Target, a response regulator receiver domain-containing protein from Alphaproteobacteria: MASDQKGDGALAKRVLLIEDEPNIIEALSFILSRAGYTVHTHEDGTTAMDKIRNQRPDMILLDVMLPGRSGFDILRDLRADPGTSDLPVMMLTARGQAKDRALAEALGADQFMTKPFANDEVCAQVRAMIGA

Starting minibinder, 69 residues: ESEKYRRVERRALERAKELNRQSPKDVRYFVFYEREKDKDGSREEFITIYKRDPNGEYEEVIKELRSRQ

Here is the predicted structure of the unmutated complex.
Amino acid sequence: MASDQKGDGALAKRVLLIEDEPNIIEALSFILSRAGYTVHTHEDGTTAMDKIRNQRPDMILLDVMLPGRSGFDILRDLRADPGTSDLPVMMLTARGQAKDRALAEALGADQFMTKPFANDEVCAQVRAMIGA
Amino acid sequence: ESEKYRRVERRALERAKELNRQSPKDVRYFVFYEREKDKDGSREEFITIYKRDPNGEYEEVIKELRSRQ
């Protein structure tokens, strides 16, 4: 048997979901786990950067509205830190306001998704960002 | 954004909330919106309520077709 792994991409990519709404946490964890990703969750915006640095995920799903810190503030910190500045980030928002999308892009988000979302939409975006 | 999707999801969220009120704390009902692609742009759209049991296993409870046939 292979000592480490047989092929690249056989290991599940890791998604860190930073979100505090219970229904969204359950739904995204379910959908992405079934798509073959390993999902970790974190609810507290004030400790989000520590979690990101410790977990070293392949990408982050980041809600704009979090207790403690806004997702935009976290995104700014991610992009300013050389250890995390290249992490793929998809922002999540309850409404698709053009102002929020423009700000997310200006701060360096890789994608932007409006709630509610469908399974094909979530999976397609994650796949586009980090592969299967 | 589609207003249809928001109204349907909101009703399902209220149903899931009532189920959660009637359930032990280690059981969680949640709503998920599904689209299934058809070959030439047609899509079937579903609102699904799932249950996560105390062991972390998932079970589809309700799945309603909301798109045209």

The site on the target combines a helical face (N23, E26, A27, F30 and I31) with a loop (P116, F117 and A118) that leads into another helix (N119, D120 and E121). The binder lays its first strand across this surface, with further contacts from its helix and other strands. All structures here are computed, and every change in binding is a prediction rather than a measurement.

## Candidate 1

E34→K + Y50→P makes predicted binding far weaker than that of the starting design. Before the swaps, binder Y50 rests on target F30, while binder E34 only grazes target N119. The variant cannot be placed reliably. Proline lacks a backbone NH and may disrupt the second strand, though neither swap is tested alone.

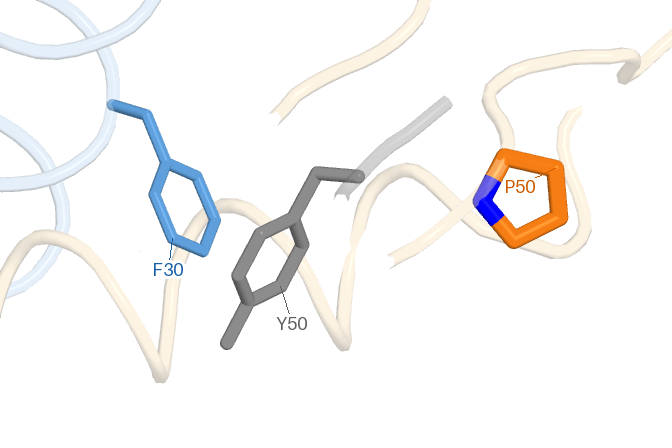
Y50→P near target F30, overlaid on the earlier pose, with the old side chain gray, the new one orange and the target blue. Only one of the repeated predictions is pictured each time, with dashes for its possible hydrogen bonds; the discussion ignores those that don't recur across predictions.

## Candidate 2

R52→D is far inferior by the score. Binder R52 forms a salt bridge with target E26, and the variant yields no trustworthy complex. Aspartate probably costs that attraction and sets one negative charge near another.

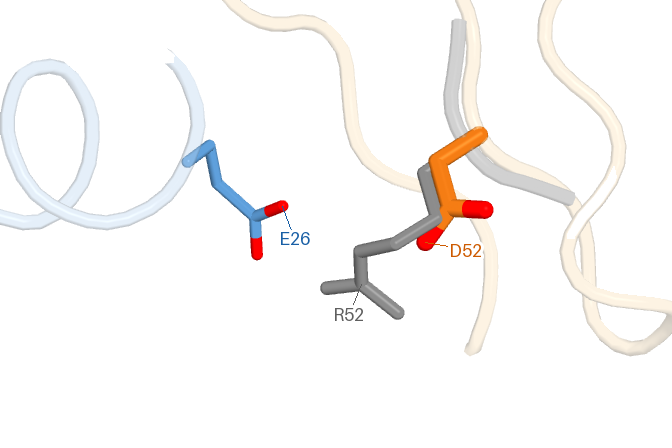
R52→D beside target E26, overlaid on the earlier pose.

## Candidate 3

With F32→V, predicted binding is much stronger. In the binder's first strand, F32 touches target I31 and N119, whereas valine sits against target A27, F30 and I31. A small, branched side chain suits a strand and seems to fit this hydrophobic patch more snugly. This candidate becomes the current lead, and V32 is carried forward.

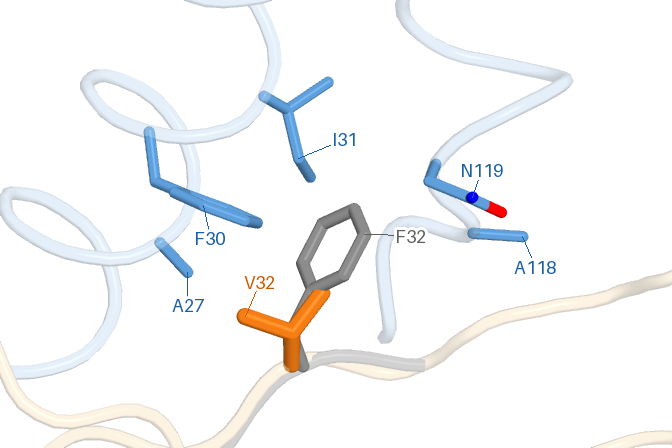
F32→V among target A27, F30, I31, A118 and N119.

## Candidate 4

E9→L + R35→P leaves predicted binding far weaker than the current lead's. Binder R35 makes salt bridges with target D120 and E121 and a backbone hydrogen bond to N119; proline keeps only the contact with target A118. In the binder's helix, L9 loses the glancing touch of E9 on target P116. The losses at position 35 are the likelier cause.

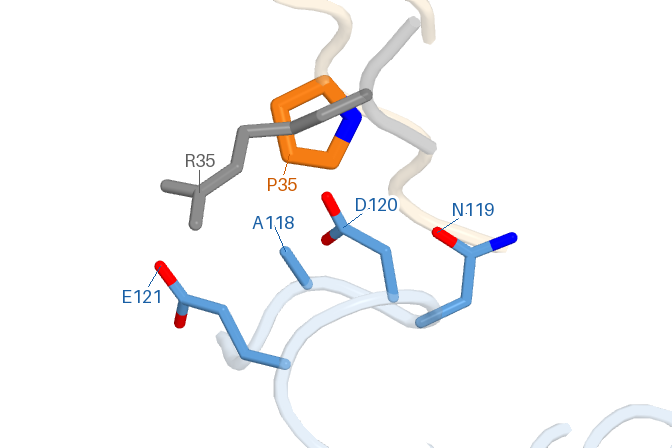
R35→P facing target A118, N119, D120 and E121.

## Candidate 5

The pair F30→G + R35→K is far inferior by the score, and its placement is uncertain. Glycine removes the binder ring that covers target E26, A27 and F30, and may loosen the strand. Lysine keeps the positive charge facing target D120 and E121 but offers fewer hydrogen bonds than arginine. Either swap could contribute.

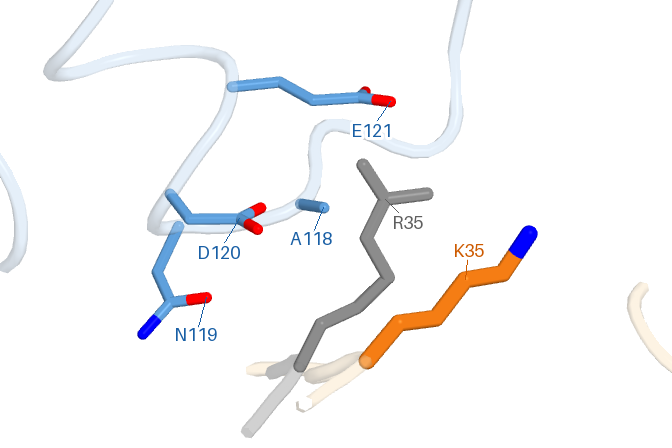
R35→K overlaid on the earlier pose, with target A118, N119, D120 and E121.

## Candidate 6

After V32→M, predicted binding is much weaker. Methionine touches target A27, F30 and I31 just as valine does, but farther along the strand, binder E34 loses target N119, and binder R35 loses its hydrogen bond to N119 and its packing against D120. The longer side chain probably nudges the strand out of place.

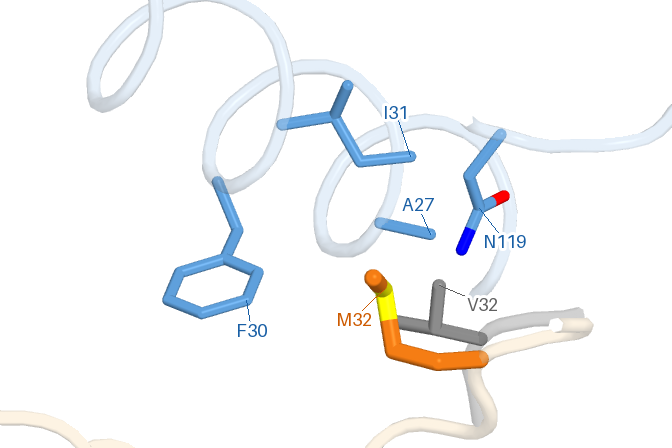
V32→M with target A27, F30, I31 and N119.

## Candidate 7

E9→I + Y33→E is inferior by the score. Binder Y33 lies along target P116, F117 and A118; glutamate reaches only A118, though the backbone hydrogen bond with target N119 survives. Binder I9 now packs against target P116, and binder E34 gains a salt bridge to target R34. These gains apparently cannot replace the ring's coverage of the loop.

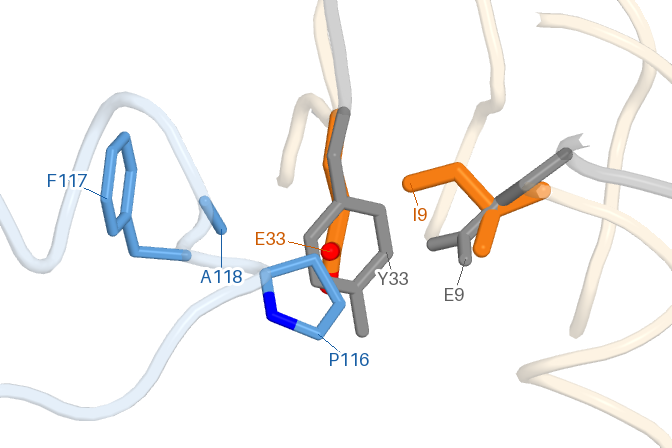
Y33→E and E9→I beside target P116, F117 and A118.

## Candidate 8

For E9→L + F30→Y, predicted binding is weaker. Binder L9 meets target P116, while binder Y30 keeps target E26 and F30 but loses A27. The added hydroxyl may be awkward at this close-packed spot, although the leucine could share responsibility.

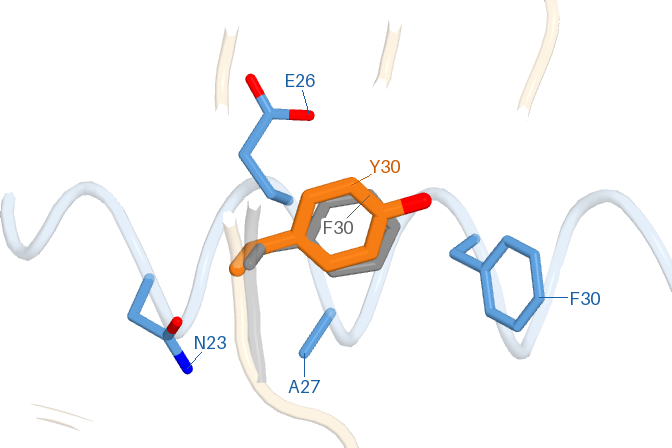
Binder F30→Y with target N23, E26, A27 and F30.

## Candidate 9

E1→Q leaves predicted binding essentially unchanged. Neither residue at the binder's N-terminus holds a lasting contact with the target, which may be why removing the charge matters little. The swap is not kept.

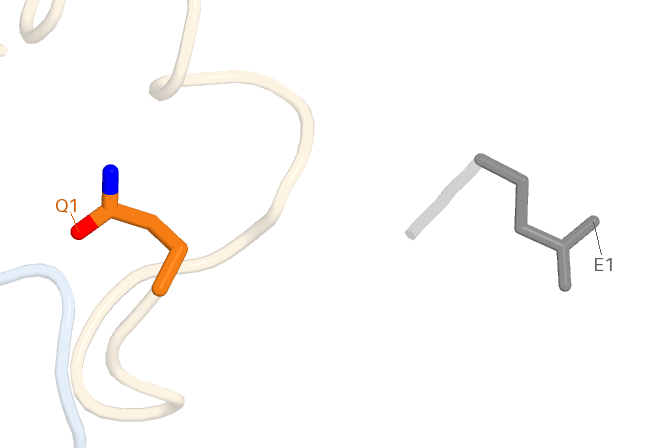
E1→Q, with the old binder overlaid on the new pose and no target residue near enough to draw.

## Candidate 10

R35→E gives weaker predicted binding. The salt bridges to target D120 and E121 vanish along with the hydrogen bond to N119, and glutamate merely brushes A118 and D120. Binder E34 also loses target N119. As a single swap, this supports the idea that the acidic patch prefers a positive partner.

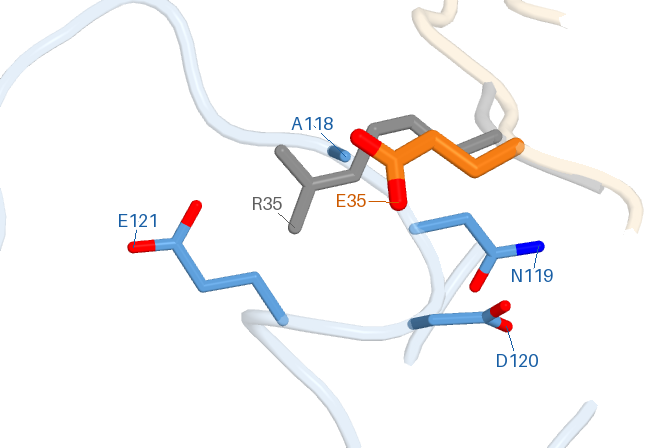
R35→E opposite target A118, N119, D120 and E121.

## Candidate 11

E34→P + Y58→Q proves far inferior by the score. In the current lead, binder E34 contacts target N119, and Y58, on the binder's third strand, leans on target F30. No dependable pose emerges for the variant. Proline may distort the first strand and glutamine gives up an aromatic surface, but their effects cannot be separated.

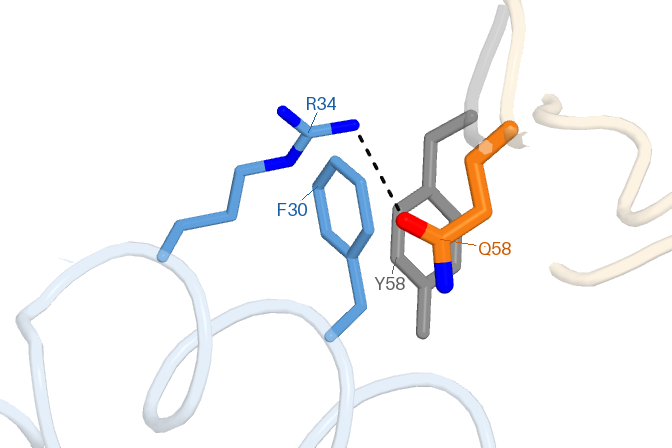
Y58→Q near target F30 and R34.

## Candidate 12

With S42→R + R66→V, predicted binding is stronger. These positions, on the binder's second and third strands, make no persistent target contact before or after, so contacts do not explain the gain. An effect on the binder's own fold is possible. Both swaps join V32 in the current lead.

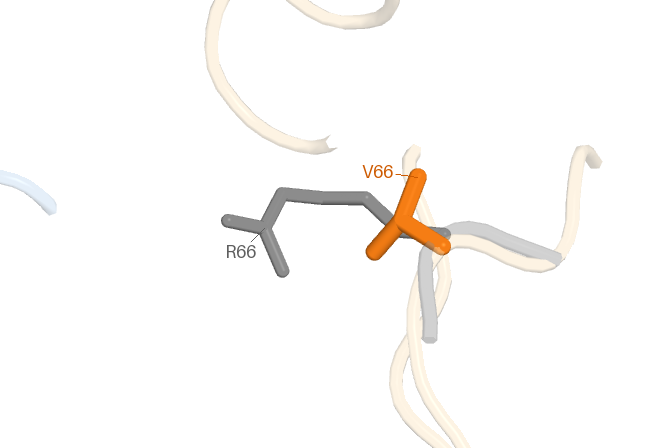
R66→V, with no target residue close enough to show.

## Candidate 13

L13→Q + V32→W makes predicted binding far weaker, and the binder cannot be positioned with confidence. In the current lead, binder L13 touches target N23 and V32 fits against target A27, F30 and I31. Tryptophan is plausibly too bulky, since phenylalanine and methionine also fare worse than valine, though the polar Q13 may add to the loss.

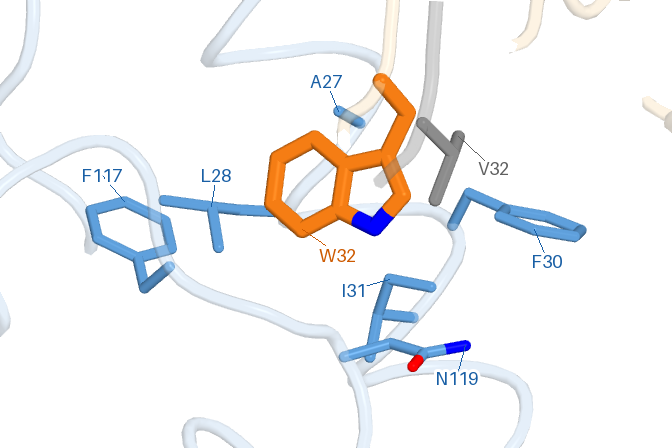
V32→W amid target A27, L28, F30, I31, F117 and N119.

## Candidate 14

E1→P + Y33→W is about level with the current lead by the score. Binder W33 preserves tyrosine's contacts with the target loop and the backbone hydrogen bond with N119. Binder P1 picks up target R95 and P116, while binder R35 loses its salt bridge to target E121. Another aromatic ring appears acceptable at position 33, but neither swap is retained.

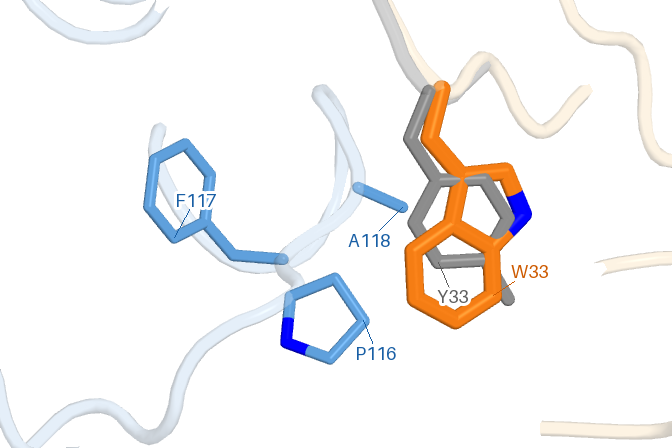
Y33→W along target P116, F117 and A118.

## Candidate 15

Y58→W brings no clear change in predicted binding. The larger ring still meets target F30 and also reaches target S33 and R34. Touching these polar neighbors seems to add little, and the current lead keeps Y58.

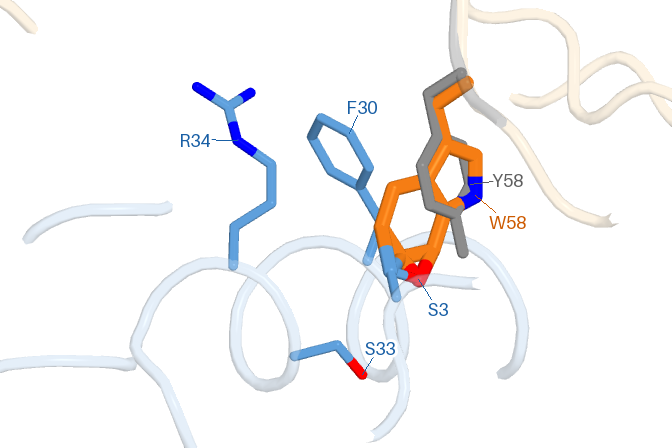
Y58→W with target S3, F30, S33 and R34.

## Candidate 16

Y5→V + Y33→T is inferior by the score. In the binder's helix, V5 loses tyrosine's contact with target P116. Binder T33 keeps target A118 and hydrogen bonding to N119 but gives up P116 and F117. Binder E34 gains a salt bridge to target R34, while binder R35 loses its hydrogen bond to N119. Uncovering the loop is a likely cause, with both swaps involved.

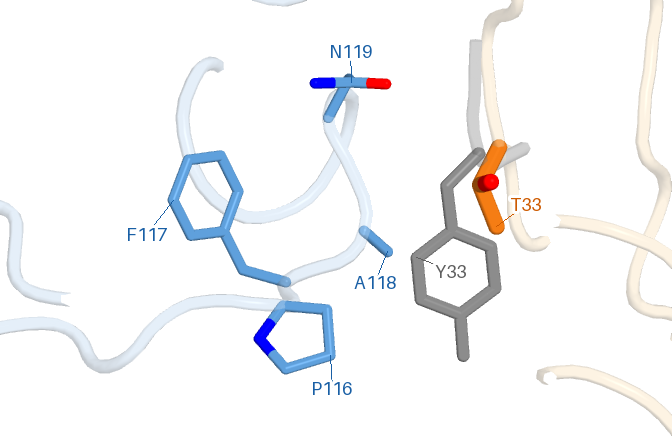
Y33→T beside target P116, F117, A118 and N119.

## The best design and its interface

Candidate 12, carrying F32→V + S42→R + R66→V, is the best overall. It is far superior to the start by the score, and its interface is predicted with confidence.

Final sequence: ESEKYRRVERRALERAKELNRQSPKDVRYFVVYEREKDKDGRREEFITIYKRDPNGEYEEVIKELVSRQ

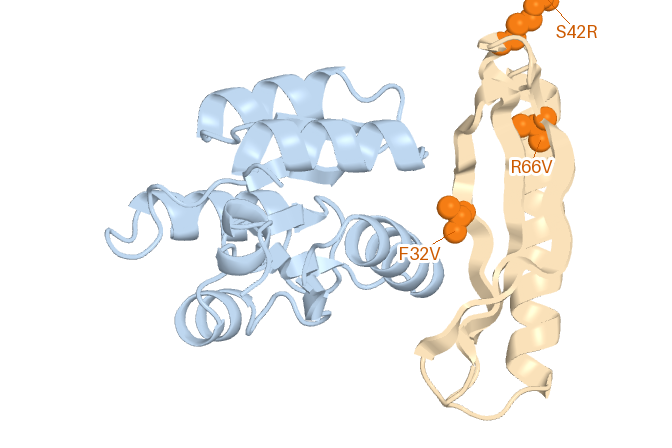
The whole final complex, with the target pale blue, the binder pale orange and side chains that differ from the start as orange spheres.

The predictions favor a binder whose first strand lies close to the target, with backbone hydrogen bonds from V31 to target N23 and from Y33 to target N119. Along that strand, they favor phenylalanine at 30 against the helical face, a compact valine at 32, tyrosine or tryptophan at 33 over the loop, and arginine at 35 facing target D120 and E121. Around it, binder R52 supplies a positive charge for target E26, binder Y50 and Y58 set rings against target F30, and binder Y5 covers target P116.

The predictions disfavor bulk at binder position 32 and acidic residues at 35 or 52. With less certainty, because the swaps come in pairs, they also argue against proline in the contacting strands and against losing the rings at 30 or 33.